# Fitting a nanobody to a polyketide cyclase family protein

A proline sits in a loop just ahead of a helix, its rigid, nonpolar ring a near neighbour of acidic side chains. It marks our site on the target, a protein of the polyketide cyclase / dehydrase and lipid transport family.

Target sequence: MPTETARVERGVSAPPEVAFDTATDPDLRPAWLPEQLRGVRPSRDADDLTVRWDAGSSGWSLALRVHTIEAGGATVRLELTGDAPRDQLSALAEETVANLTRMVGDRLTAG

Starting nanobody: DVQLVESGGGLVQPGGSLRLSCAASGFTFSSFYFGWFRQAPGKEREFIGSITNKNNRTTYAVSEKGRFTISRDNSKNTLYLQMNSLRPEDTAVYYCAAWAKIRGTFEIYWGQGTLVTVSS

Modelled complex:
Amino acid sequence: MPTETARVERGVSAPPEVAFDTATDPDLRPAWLPEQLRGVRPSRDADDLTVRWDAGSSGWSLALRVHTIEAGGATVRLELTGDAPRDQLSALAEETVANLTRMVGDRLTAG
Amino acid sequence: DVQLVESGGGLVQPGGSLRLSCAASGFTFSSFYFGWFRQAPGKEREFIGSITNKNNRTTYAVSEKGRFTISRDNSKNTLYLQMNSLRPEDTAVYYCAAWAKIRGTFEIYWGQGTLVTVSS
């Protein structure tokens, strides 16, 4: 079955370091990461604020980068690849980034 | 005990300027990242901008670029927010925050806030 790739990008009202720490915190991962990737150990680059989950032969992967916008703020860019119809994959990618950005916001309002 | 205390809020006319201060105590100021947030009545707290602990690089929310400037003075353990060209929609309680990853654990501390009212 052919794999598809969905790309989504979402602004976050948060420091880029907090957004990246949230995405790479293993305790928070089950709440936002698609279930097809939850058992995968990610590879990360803290200097570039990038992280990747690659499930190998299943065909599922997720690449995430937090980018500082020259106009200010932070953006989460997410590429989700998987064995699903494009419309379903796009909906999952949108849900994934929405869940992550909600968690970033919750972390910043706690306390 | 970590403490963050904001000051400098008040009533200001549209187009005016105001400088907020955040005095920090109970930790090594240079070890933390700092940022400013605000919360208008009935809205969620929103990020204004931050400054790094390494090279003083600043990051601002898009809507605030060009009007607000964040700075820090490590010798005074103080974070500043200079606000210019203020508008009524800037009315909010302004909070400073400090965060770091300490022994693998994310830590964030909040001040109590200072009210800024922009009104003629």

Numbering runs sequentially along each chain and follows no antibody scheme. However plausible they look, the structures and binding effects here are computed, not measured. Each step is compared with the baseline, the best design so far.

## 1. Y33→R

What's the binding outcome of Y33→R? A predicted reduction. This CDR1 mutation trades an aromatic ring for a positive charge, but neither version can be placed reliably on the target, so contacts cannot tell us why.

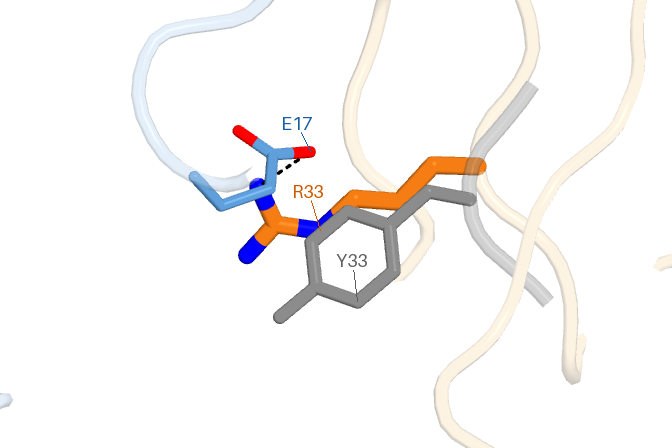
Y33→R beside target E17, with the old side chain gray, the new one orange and target residues blue. Dashes in these pictures mark polar contacts in a single prediction; the text goes by what most predictions agree on, which may be fewer bonds.

## 2. Y33→N + W99→H + F106→R

Does Y33→N + W99→H + F106→R cost us anything in binding? Yes, predicted binding drops. Aromatic residues in CDR1 and CDR3 all become more polar, again with no dependable pose. Losing nonpolar surface may hurt, but no single mutation can be blamed.

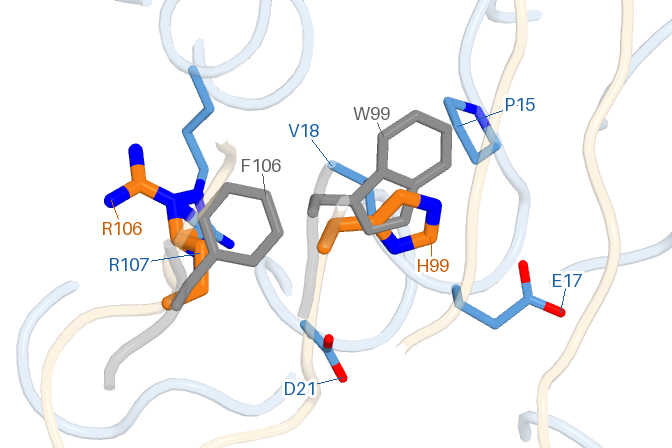
F106→R and W99→H with target P15, E17, V18, D21 and R107.

## 3. F106→L

Does F106→L leave binding unchanged? No, predicted binding goes up. The nanobody now takes a well-defined position, with L106 in CDR3 resting against target V18, D21 and R107. A smaller, branched side chain probably fits between these helical residues better than a flat ring. L106 joins the baseline.

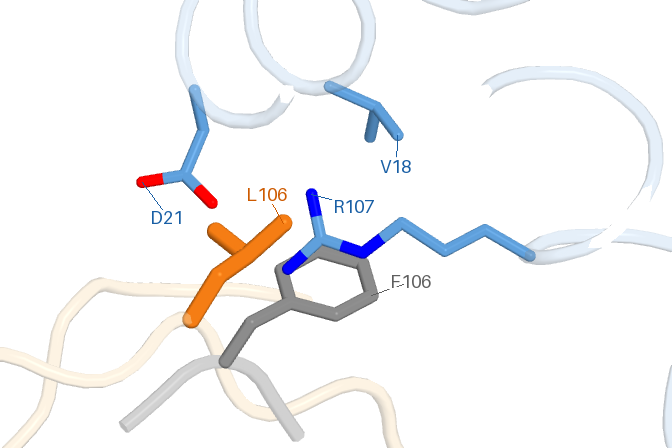
F106→L with target V18, D21 and R107.

## 4. S50→T

Would you expect S50→T to loosen this binder's hold? Yes, the modelled hold loosens greatly. S50 in CDR2 lies against target P15, our loop proline, and with threonine the pose becomes uncertain. There may be no room for even an extra methyl group.

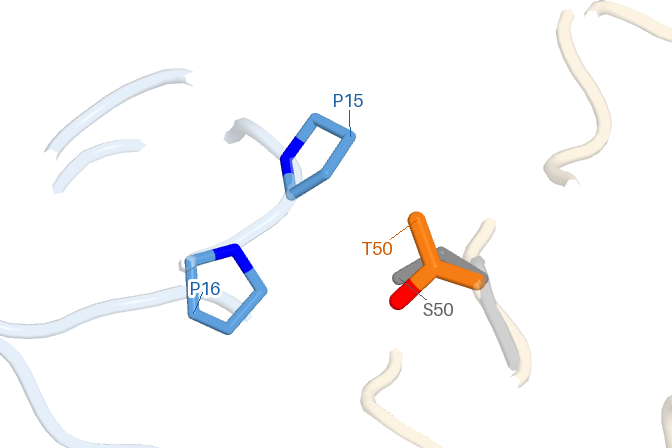
S50→T, laid onto the earlier design's pose, with target P15 and P16.

## 5. I108→G

What does I108→G do to binding? It brings a predicted reduction. This CDR3 position only grazes target L108 before and after, yet the binder shifts. Its Y33 gains contact with target V18 and D21, its F47 moves from target S13 and A14 to G73, and its T59 leaves that glycine. Perhaps isoleucine helps by holding CDR3 in shape.

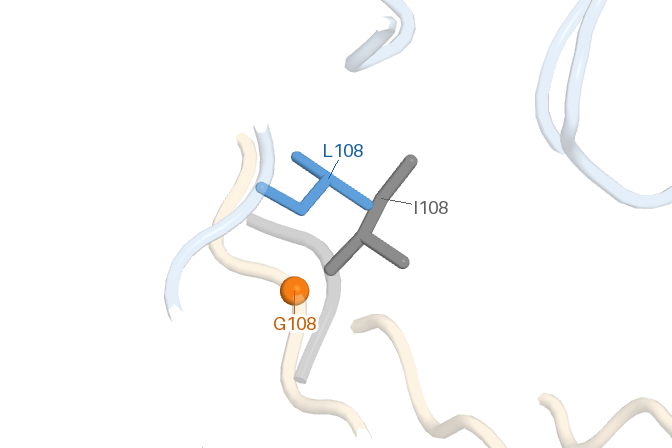
I108→G near target L108, with the old binder laid onto the new pose.

## 6. T59→F + W99→F + L106→Y

Is there a price for T59→F + W99→F + L106→Y? Yes, computed binding falls. In the baseline, T59 in CDR2 meets target P16, T68 and G73, while W99 covers target P15 and V18. The variant has no reliable pose, so we cannot apportion the loss among these positions and 106.

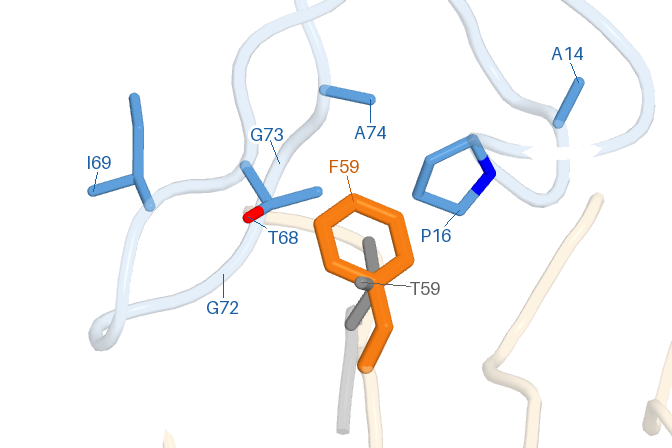
T59→F with target A14, P16, T68, I69, G72, G73 and A74.

## 7. T59→W + W99→L + L106→Q

Does T59→W + W99→L + L106→Q leave binding where it is? No, predicted binding goes down sharply, and the binder's placement is again unclear. Tryptophan may crowd threonine's spot, while the other mutations may weaken packing around target V18. These effects cannot be separated here.

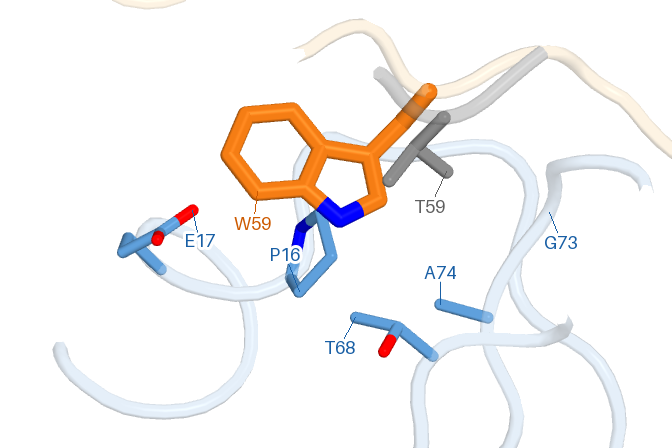
T59→W with target P16, E17, T68, G73 and A74.

## 8. L106→Y

Would you expect L106→Y alone to loosen the hold? Yes, the prediction is a much looser hold. Leucine's fit against target V18, D21 and R107 gives way to an unsettled pose. Since phenylalanine also trails leucine, this spot seems ill-suited to aromatic rings.

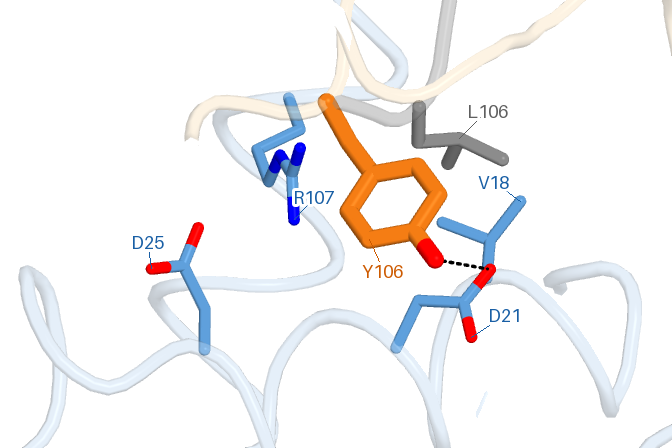
L106→Y with target V18, D21, D25 and R107.

## 9. K101→R

What's the binding outcome of K101→R? No meaningful shift is predicted. Either side chain reaches from CDR3 to form a salt bridge with target D21, and either sits near the like charge of target R44. The two appear interchangeable, and the baseline keeps lysine.

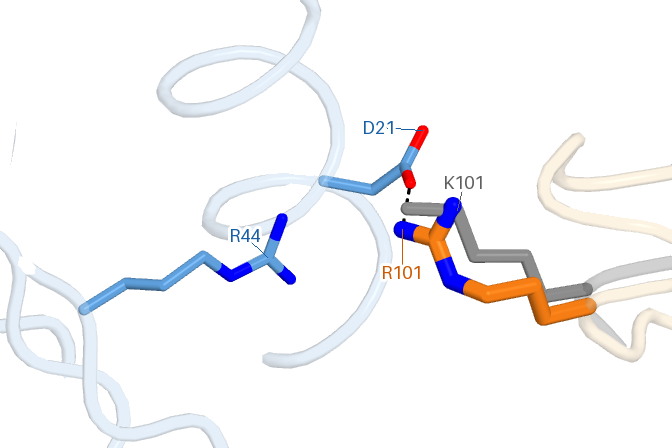
K101→R with target D21 and R44.

## 10. S50→F

Does S50→F cost us anything? Yes, a great deal of predicted binding is lost. Serine nestles against target P15, whereas phenylalanine leaves no trustworthy pose. As with threonine, crowding is the likely cause.

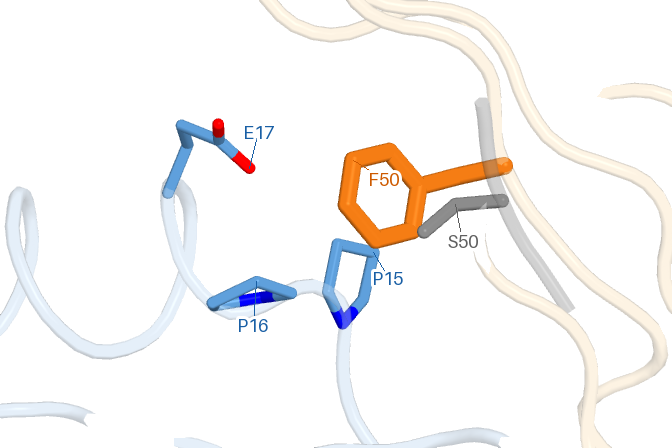
S50→F with target P15, P16 and E17.

## 11. T105→K

Does T105→K leave binding unchanged? No, computed binding rises. Threonine at this CDR3 position has no lasting contact, but lysine forms salt bridges with target D25 and D27. Its length and positive charge appear well matched to that acidic loop, and K105 is carried forward.

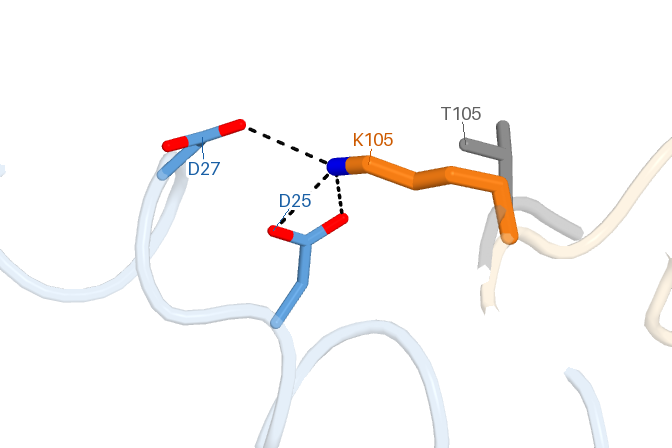
T105→K with target D25 and D27.

## 12. T52→V + W99→F + G104→Y

Would you expect T52→V + W99→F + G104→Y to loosen the grip? No, the modelled grip tightens. In CDR2, V52 presses against target E17, which threonine only brushes. F99 keeps target P15 and V18 and adds L108, and Y104 reaches target P26 where glycine has no steady partner.

Binder Y33 also gains packing against target V18 and hydrogen bonds to the backbone of E17 and V18. Closer overall fit probably explains the gain, though the credit belongs to the group. All three mutations enter the baseline.

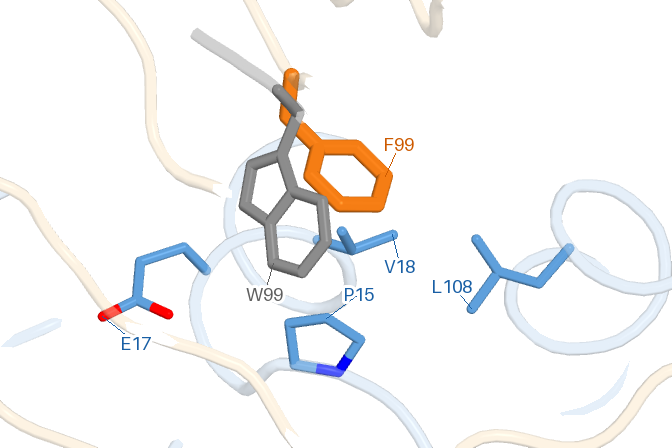
W99→F with target P15, E17, V18 and L108.

## 13. S50→G + Y104→H + L106→F

What comes of S50→G + Y104→H + L106→F? A large predicted reduction in binding. G50 lets go of target P15, H104 exchanges target P26 for a glancing touch on D27, and F106 keeps target V18 and R107 but loses D21 and the backbone hydrogen bond to R107.

The binder shifts, and its Y33 loses its bonds to the target backbone. New contacts, such as binder F32 against target D21, apparently do not compensate.

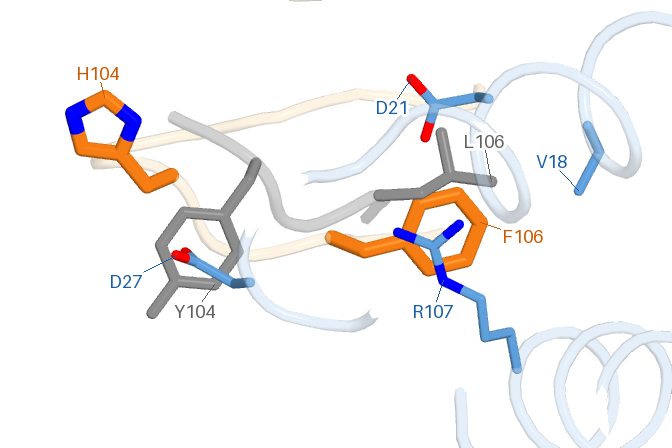
L106→F and Y104→H with target V18, D21, D27 and R107, the old binder laid onto the new pose.

## 14. Y33→A + S50→M + K54→Q

Does Y33→A + S50→M + K54→Q cost us binding? Yes, the predicted loss is heavy. Alanine gives up tyrosine's contacts with target E17, V18 and D21, and glutamine removes the CDR2 salt bridge to target D47. M50 does reach target P15 and E17, but binder V52 leaves E17 and binder V62 leaves target G72. Any of the mutations could contribute.

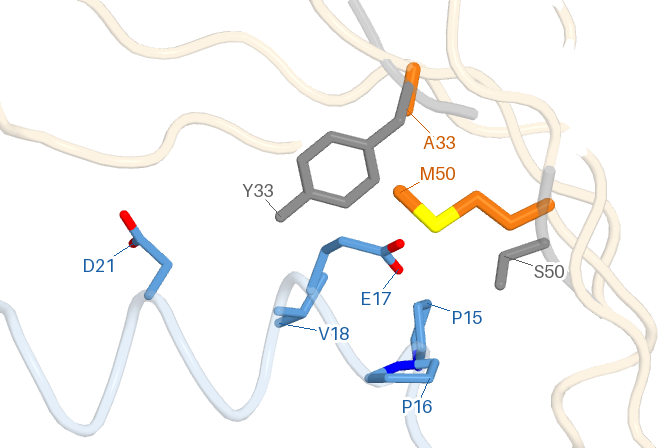
Y33→A and S50→M with target P15, P16, E17, V18 and D21.

## 15. F99→Y

Does F99→Y leave binding as it is? No, predicted binding falls steeply. The ring still meets target P15 and V18 but loses L108, and binder Y33 loses its packing on V18 and its bonds to the target backbone. The added hydroxyl is probably hard to accommodate among these nonpolar residues.

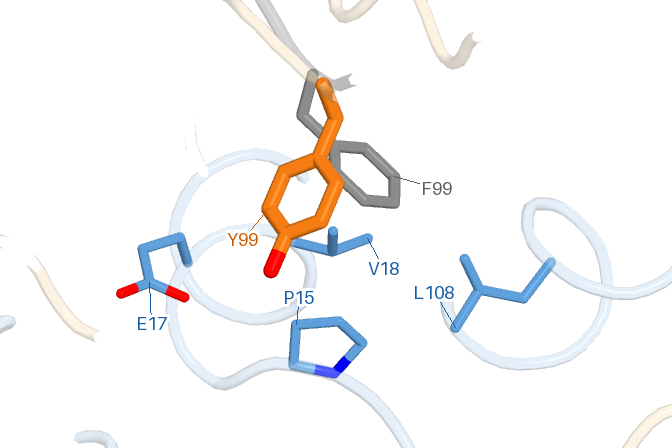
F99→Y with target P15, E17, V18 and L108.

## 16. Y33→L

Would you expect Y33→L to loosen the hold? No, it is predicted to tighten it. Tyrosine hydrogen-bonds to target D21 and the backbone of E17 and V18, whereas leucine simply lies against P15 and E17. Other contacts go too, including binder F99 against target P15.

The contacts do not fully explain the gain. Leucine may cover the proline better, and hydrogen bonds often add little when they merely replace bonds to water. L33 is kept.

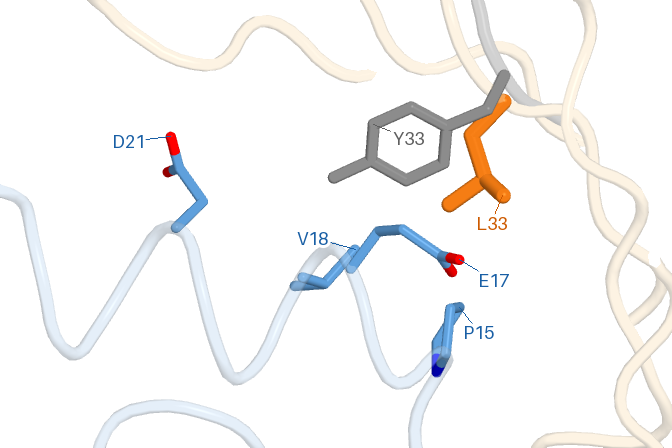
Y33→L with target P15, E17, V18 and D21.

## What this target wants

The best design overall carries Y33→L + T52→V + W99→F + G104→Y + T105→K + F106→L. It is predicted to bind far better than the start, with a confidently modelled interface.

Final sequence: DVQLVESGGGLVQPGGSLRLSCAASGFTFSSFLFGWFRQAPGKEREFIGSIVNKNNRTTYAVSEKGRFTISRDNSKNTLYLQMNSLRPEDTAVYYCAAFAKIRYKLEIYWGQGTLVTVSS

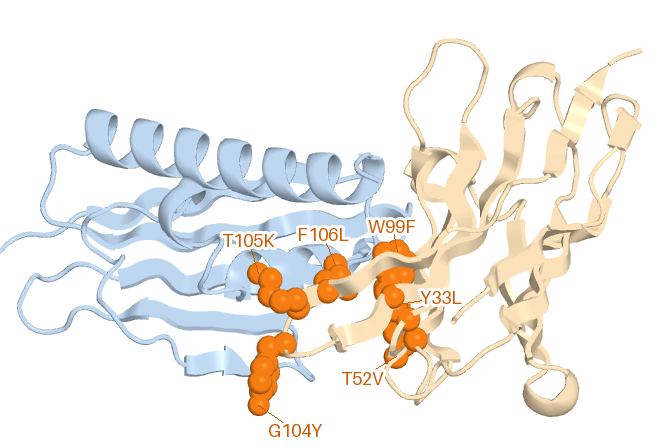
The whole final complex, with the target pale blue, the binder pale orange and side chains that differ from the start as orange spheres.

The predictions favor a close, largely nonpolar fit around target P15, V18 and L108. Binder L33, F37, F47 and S50 surround the proline, F99 covers V18 and L108, and W110 also meets L108. Alongside, binder L106 lies against target D21 and R107, binder V52 against target E17, and binder T59 against target P16 and T68.

Around that core, they favor positive side chains facing the target's acids: binder K105 with target D25 and D27, and lysine or arginine at 101 with target D21. Binder K54 and R57 pair with target D47 and E17 respectively, though neither is tested alone.

They disfavor anything larger than serine at 50, aromatic rings at 106, tyrosine at 99, arginine at 33 and glycine at binder position 108. At both 33 and 106, the predictions prefer a compact leucine to the larger aromatic side chain.